Editing an antibody against a Nocardia nucleoside phosphorylase

A tyrosine on one strand of the pyrimidine/purine nucleoside phosphorylase from Nocardia farcinica marked the spot where the heavy-chain loops of a designed antibody Fv converged. That Fv was edited in rounds, each compared with the best design so far, the template. Every structure here was predicted, and every verdict on binding was inferred from those predictions rather than measured.

Target: MSKFENVSVAKKANVYFDGACVSHSIEFPDGTAKSVGVILPATLTFGTTAPEVMELVEGHCRVTLPGADAPVTFRGGESFEVPADSEFTIEVLETVHYVCHYG

Starting design: VH: EVQLVQSGAEVKKPGSSVKVSCKASGGRFYLYGFSWVRQAPGQGLEWMGVIEDFNGDTDYAQKFQGRVTITADESTSTAYMELSSLRSEDTAVYYCARLGVTLFARDILYWGQGTLVTVSS VL: NFMLTQPHSVSESPGKTVTISCTRSSGKSIIGLVQWYQQRPGSAPTTVIYRNKYRASGVPDRFSGSIDSSSNSASLTISGLKTEDEADYYCQSVNVIDDYYVFGGGTKLTVL

Predicted complex (target, then binder):
């Protein structure tokens, strides 16, 4: 599916790392929340408290997950999970368009 | 790993202002911002507002709008909360809290030790 | 905006199980994104549960969190109660659209 329907969208963006990553929080009628965003070409490290699933709509990146010896390549149409109380590093090669699922 | 150290207790008169500081140290990543929460004696936690690290944007609880100002100095990793036109009911412990850089960006990760502000004539 | 309601106090004997509820007032959205904090007397709060059910680092397995959408509530359950668990417990949720935090009124847990 290329769109979410019947959601509330926060007008103010979440801005990380001086604009390298920008997202908007969205809320569904059932109370679940997600974020929809982009990551420009950069290498960034994000933390987690609870597990998160990164769904890539578009783009090309290499992700180093906790405990991994080497990064793994992901492209649009793929997803990866990040464990709770953890971190991941993402090297973006072509602008990533993502949905972050959590909770 | 991250420590939040707040300025010391203050005794204030009604009608005056107080400014509490919160210095963050430690941590390996950019953090999203600082939140301020107060607790009156024998009462629960009450959210006051937030400031974001990257753009300095603030949001305040409606109850404090017009009386609270939250600022930050990124070069010293220090946030400030100033509350003006103090009343006796503003007597409380004021906590700072540090928000993490997660893709959710709403999680309180660390709490300061608290600063007692007593407002009495 | 919404409110979070908790019982004022709960008590139980060592070794037993207690459940503390956190109910969101009626409205458009169902409860979610719930954090739980423990506050011992004279101390700052500390986080015990992130995002409904995920224990913070160092929190014993006997602490667990859950959500019941049908009653629009969250619960903190503490099994195998110890006297050291005696504290005030707060739930908190966030309005991600309007960017503000809501705390429950707090629950005093007494371990008799």
């Amino acid at each position: 599916m290329s769109k979410f329907e019947n959601v509330s969208v926060a007008k103010k963006a979440n801005v990380y790392f001086d604009g390298a990553c920008v997202s908007h929080s969205i809320e569904f009628p059932d109370g679940t929340a997600k974020s929809v965003g982009v990551i420009l070409p950069a290498t960034l490290t994000f933390g987690t408290t609870a597990p998160e699933v990164m769904e890539l709509v578009e783009g090309h990146c290499r992700v180093t997950l906790p405990g991994a010896d080497a990064p793994v390549t992901f492209r649009g149409g793929e997803s990866f999970e990040v464990p709770a109380d953890s971190e991941f590093t993402i090297e973006v090669l072509e602008t990533v368009h993502y949905v972050c699922h959590y909770g | 790993e991250v420590q939040l150290v707040q300025s010391g207790a203050e005794v204030k008169k009604p009608g005056s202002s107080v400014k509490v500081s919160c210095k963050a140290s430690g941590g390996r990543f950019y953090l999203y911002g600082f939140s301020w929460v107060r607790q009156a004696p024998g009462q629960g936690l009450e959210w006051m507002g937030v400031i974001e690290d990257f753009n300095g944007d603030t949001d305040y609880a409606q109850k404090f709008q017009g009386r609270v100002t939250i600022t930050a100095d990124e070069s010293t990793s220090t946030a400030y909360m100033e509350l003006s036109s103090l009343r006796s009911e503003d007597t409380a412990v004021y906590y700072c809290a540090r928000l993490g850089v997660t893709l959710f960006a709403r999680d309180i990760l660390y709490w300061g030790q608290g600063t007692l502000v007593t407002v009495s004539s | 905006n919404f409110m979070l309601t908790q019982p004022h106090s709960v008590s139980e004997s060592p070794g037993k199980t207690v459940t503390i509820s956190c109910t969101r007032s009626s409205g458009k959205s169902i409860i979610g994104l719930v954090q739980w904090y423990q506050q011992r007397p004279g101390s700052a709060p500390t986080t015990v549960i992130y995002r409904n059910k995920y224990r913070a680092s160092g929190v014993p397995d006997r602490f667990s969190g859950s959500i019941d959408s049908s009653s629009n509530s969250a619960s903190l359950t503490i099994s195998g109660l110890k006297t050291e668990d005696e504290a005030d417990y707060y739930c908190q949720s966030v309005n991600v659209i309007d960017d503000y935090y809501v705390f429950g009124g707090g629950t005093k847990l007494t371990v008799l």

The tyrosine was target Tyr16. Numbering runs sequentially along each chain and follows no antibody scheme.

In round one, heavy-chain L103R was judged far worse than the template in predicted binding. Leu103, in CDR-H3, had nestled among target Phe46, Met54, Phe88, Tyr98 and Cys100, whereas the arginine could not be placed reliably. Burying a charge in so hydrophobic a pocket was probably too costly, and the edit was dropped.

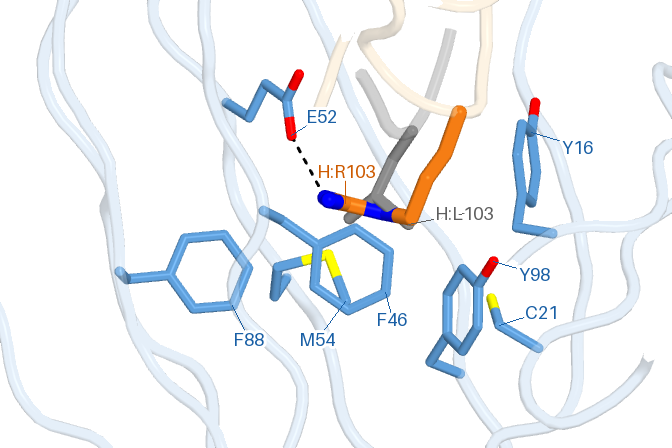
Heavy-chain L103R near target Phe46, Met54, Phe88 and Tyr98, with the old side chain gray, the new one orange and target residues blue. Only one of the repeated predictions is pictured each time, with dashes for its possible hydrogen bonds; the discussion ignores those that don't recur across predictions.

Round two's heavy-chain Y30V was expected to bind about as well as the template, which stayed. Both side chains touched target Phe17 from CDR-H1, although neighboring heavy-chain Phe29 lost target Thr45. The aromatic ring appeared dispensable.

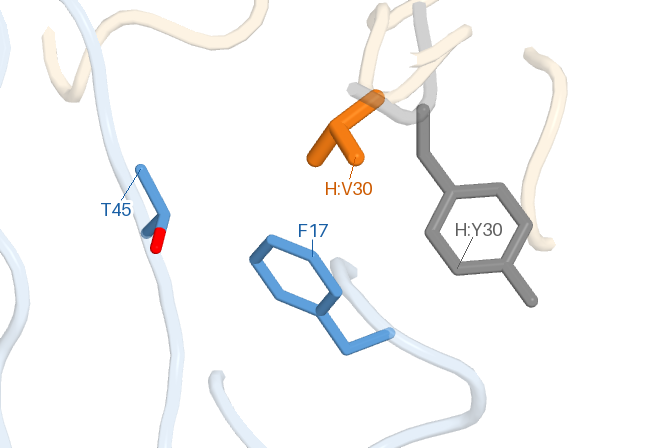
Heavy-chain Y30V with target Phe17 and Thr45.

Swapping in heavy-chain G100E in round three gave a slightly stronger predicted binder, which became the template. This CDR-H3 glycine had no steady partner, while glutamate rested against target Thr49. Heavy-chain Leu31 and Leu103 also gained contact with target Tyr16, though heavy-chain Glu52 lost its salt bridge to target Lys12. The small benefit may have come from the added packing or from the loops resettling.

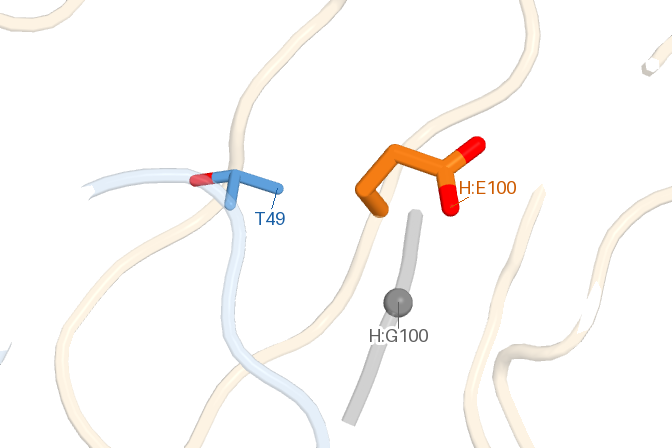
Heavy-chain G100E beside target Thr49.

In round four, heavy-chain F104V was rated far better in modelled binding and was carried forward. In the template, this CDR-H3 phenylalanine lay against target Ala33, Lys34, Ser35, Cys100 and Tyr102. Valine gave up Ala33 and Ser35 and added target Glu52, while heavy-chain Leu103 picked up target Cys100. The smaller, branched side chain plausibly fitted better and let the adjacent leucine settle into its pocket.

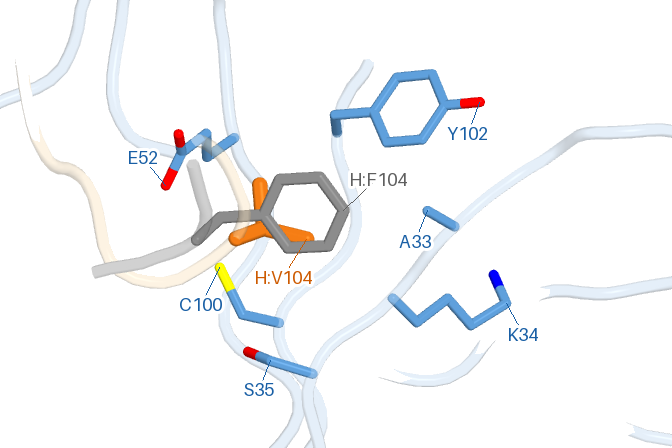
Heavy-chain F104V among target Lys34, Ser35, Glu52, Cys100 and Tyr102.

Round five's light-chain I30G was predicted to bind about as tightly as the template and was not kept. Ile30, in CDR-L1, had leaned on the target loop of Pro29, Asp30 and Gly31. Glycine instead made a backbone hydrogen bond to target Glu27, which light-chain Ser29 also reached. CDR-L3 lost some packing, so the changes may have cancelled.

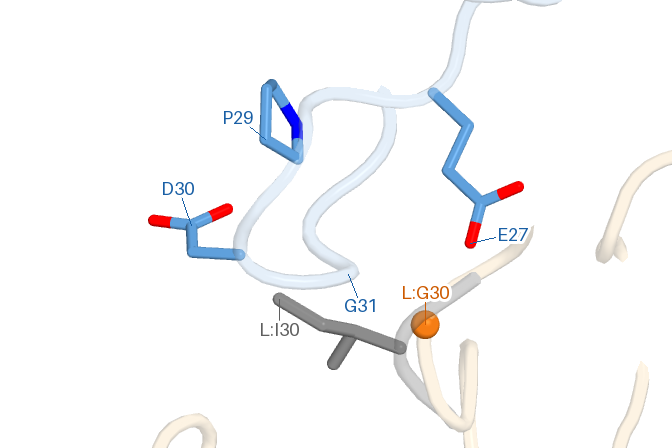
Light-chain I30G with target Glu27, Pro29, Asp30 and Gly31.

Introducing light-chain R51M in round six left predicted affinity about level and the template unchanged. Methionine preserved this CDR-L2 position's packing against target Ala50 and Tyr102, but not the arginine's hydrogen bond to target Thr49 or salt bridge to target Glu52. Such polar bonds can add little overall, since both partners must shed water to form them.

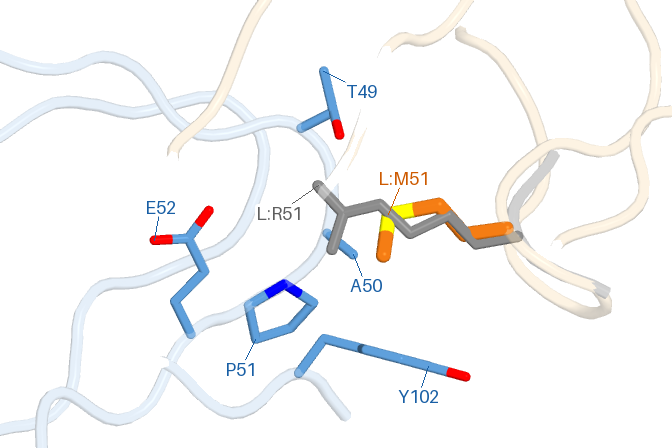
Light-chain R51M near target Thr49, Ala50, Glu52 and Tyr102.

In round seven, light-chain I30K was judged better in computed binding and became the template. Where isoleucine had pressed against target Pro29, Asp30 and Gly31, lysine only grazed target Glu27, Pro29 and Gly31. The contacts did not explain the gain. Since glycine had not helped, removing isoleucine seemed insufficient, and a positive charge near acidic target Glu27 and Asp30 may have mattered.

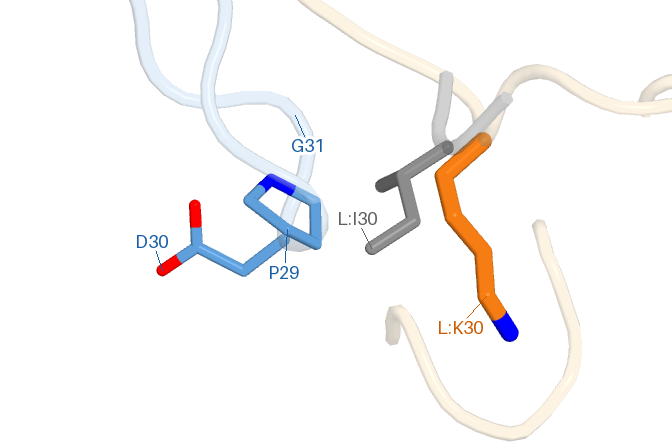
Light-chain I30K beside target Pro29, Asp30 and Gly31.

Round eight's heavy-chain F29K was expected to roughly match the template and was set aside. By then Phe29, in CDR-H1, had no consistent contact with the target, and lysine found none either, which probably explained the indifference.

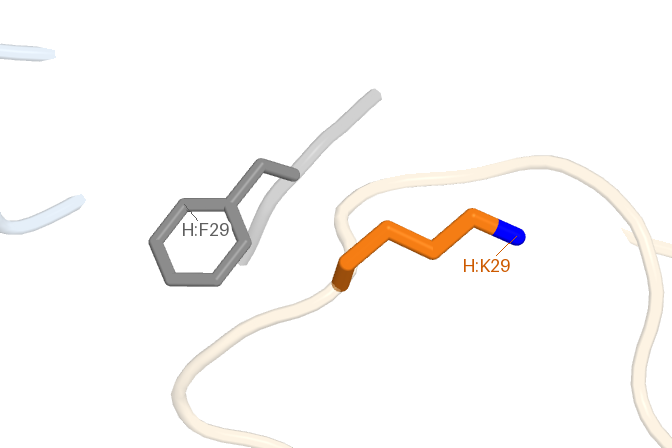
Heavy-chain F29K, with the old binder overlaid on the new pose and no target residue near enough to draw.

Putting in light-chain G32R in round nine produced a weaker predicted binder, which was discarded. The CDR-L1 glycine had just brushed target Gly31. Arginine packed there and formed a salt bridge with target Glu27, but light-chain Tyr50 lost target Ala50 and light-chain Arg51 lost its bridge to target Glu52. The added bulk, or the loss of glycine's flexibility, may have disturbed the wider fit.

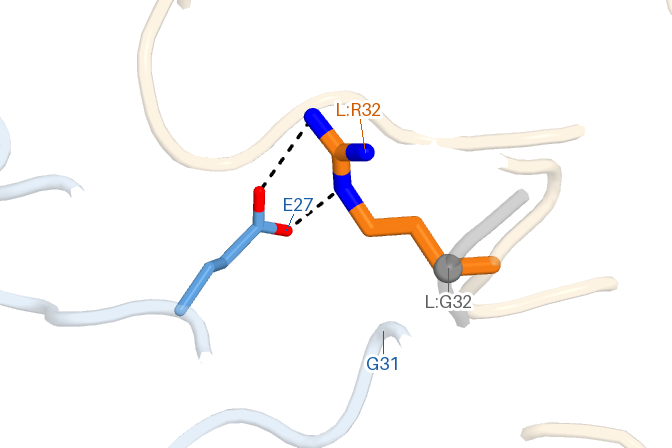
Light-chain G32R with target Glu27 and Gly31.

In round ten, light-chain R51I was rated about equivalent in modelled binding, so the template stood. Isoleucine touched target Ala50 and Tyr102 without the arginine's polar bonds to target Thr49 and Glu52. As with methionine, nonpolar contact seemed to suffice.

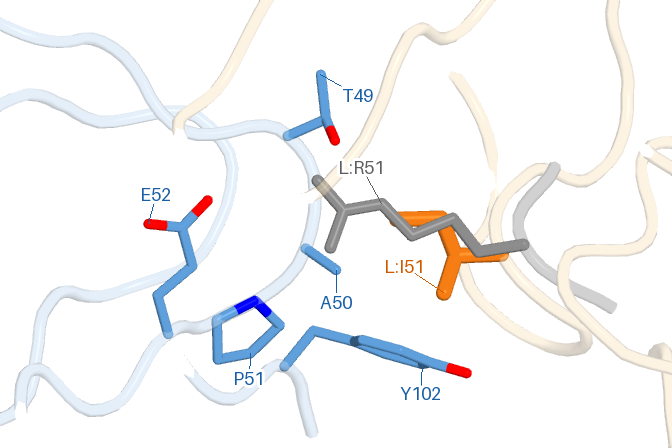
Light-chain R51I near target Thr49, Ala50, Glu52 and Tyr102.

Round eleven's light-chain I97W was predicted to bind less tightly than the template and was rejected. From CDR-L3, isoleucine had spanned target Ser8, Val9, Ser25, Ile26 and Glu27. Tryptophan retained only Glu27, adding a hydrogen bond to it. The large, rigid ring apparently could not follow the same surface.

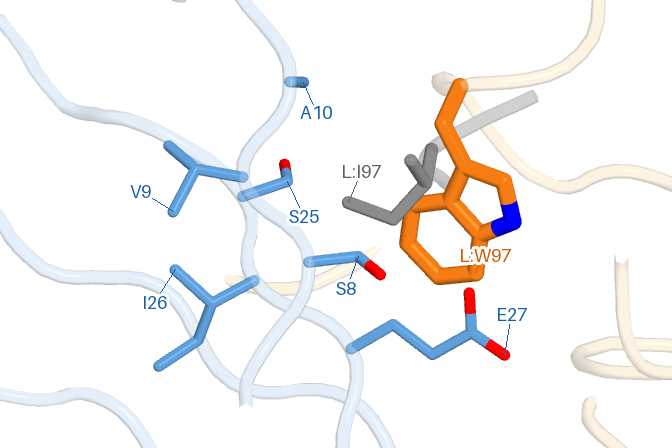
Light-chain I97W with target Ser8, Val9, Ser25, Ile26 and Glu27.

Swapping in light-chain Y54H in round twelve gave a comparable predicted binder, and tyrosine stayed. Histidine kept this CDR-L2 position's contact with target Ala50 but lost target Pro51 and a hydrogen bond to the backbone of target Gly103. Either these mattered little, or new heavy-chain contacts around target Gly47 and Thr48 compensated.

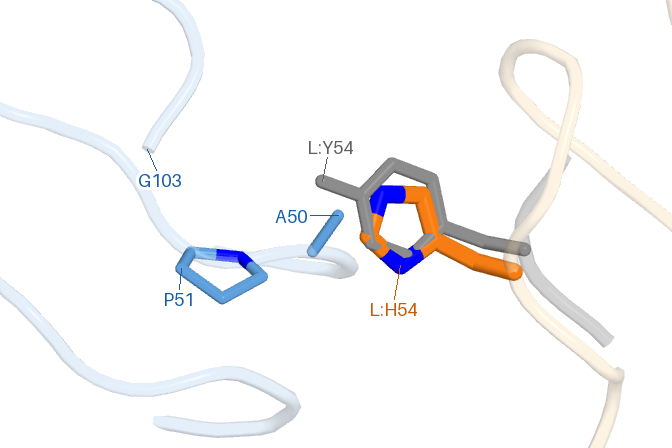
Light-chain Y54H beside target Ala50, Pro51 and Gly103.

In round thirteen, heavy-chain R28M was judged about the same in computed binding and was not adopted. The CDR-H1 arginine had held target Asp85 through a salt bridge and a hydrogen bond to its backbone, while methionine found no stable partner. Heavy-chain Phe29 gained target Gly47, Thr48 and Thr49, perhaps offsetting the loss.

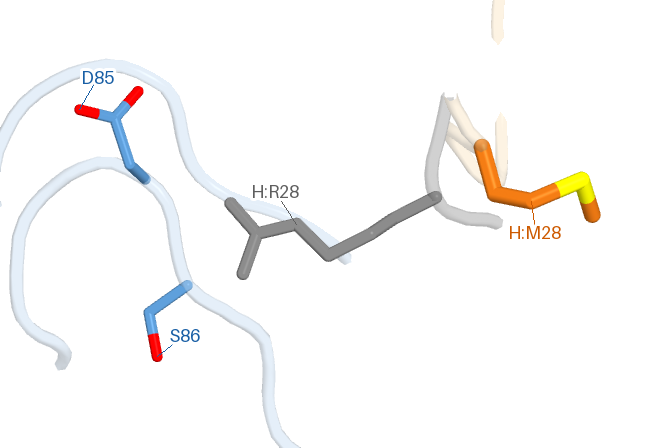
Heavy-chain R28M with target Asp85 and Ser86.

Round fourteen's light-chain I97R was expected to bind about as well as the template, which was retained. Arginine left the isoleucine's patch, lay against target Lys12 despite their like charges, and hydrogen-bonded to target Asn14 and the backbone of target Ala13. Unlike tryptophan, this flexible side chain seemed to find enough alternative partners to break even.

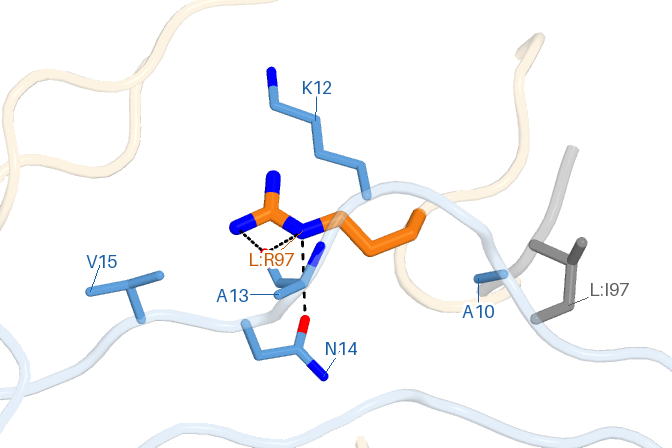
Light-chain I97R near target Lys12, Ala13 and Asn14, with the old binder overlaid on the new pose.

The best design combined heavy-chain G100E/F104V with light-chain I30K. Its predicted binding was far better than that of the starting design, and its interface was modelled with confidence.

Final design: VH: EVQLVQSGAEVKKPGSSVKVSCKASGGRFYLYGFSWVRQAPGQGLEWMGVIEDFNGDTDYAQKFQGRVTITADESTSTAYMELSSLRSEDTAVYYCARLEVTLVARDILYWGQGTLVTVSS VL: NFMLTQPHSVSESPGKTVTISCTRSSGKSKIGLVQWYQQRPGSAPTTVIYRNKYRASGVPDRFSGSIDSSSNSASLTISGLKTEDEADYYCQSVNVIDDYYVFGGGTKLTVL

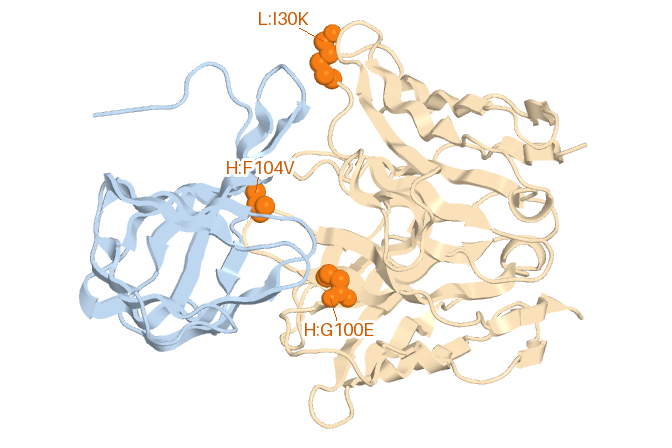
The whole final complex, with the target pale blue, the binder pale orange and the side chains changed by heavy-chain G100E/F104V and light-chain I30K as orange spheres.

Overall, the predictions favored an interface built on heavy-chain CDR-H3. They preferred a hydrophobic leucine at 103, in the pocket around target Tyr16, Phe46, Met54 and Phe88, a compact valine at 104 and, slightly, a glutamate at 100 reaching target Thr49. On the light chain they favored lysine at 30 near the target's acidic residues, glycine at 32, and isoleucine at 97, where arginine was also tolerated. The salt bridges from heavy-chain Arg28 and light-chain Arg51 appeared optional. The models argued against a positive charge at heavy-chain 103, large rings at heavy-chain 104 or light-chain 97, and a bulky arginine at light-chain 32, even though it brought a new salt bridge.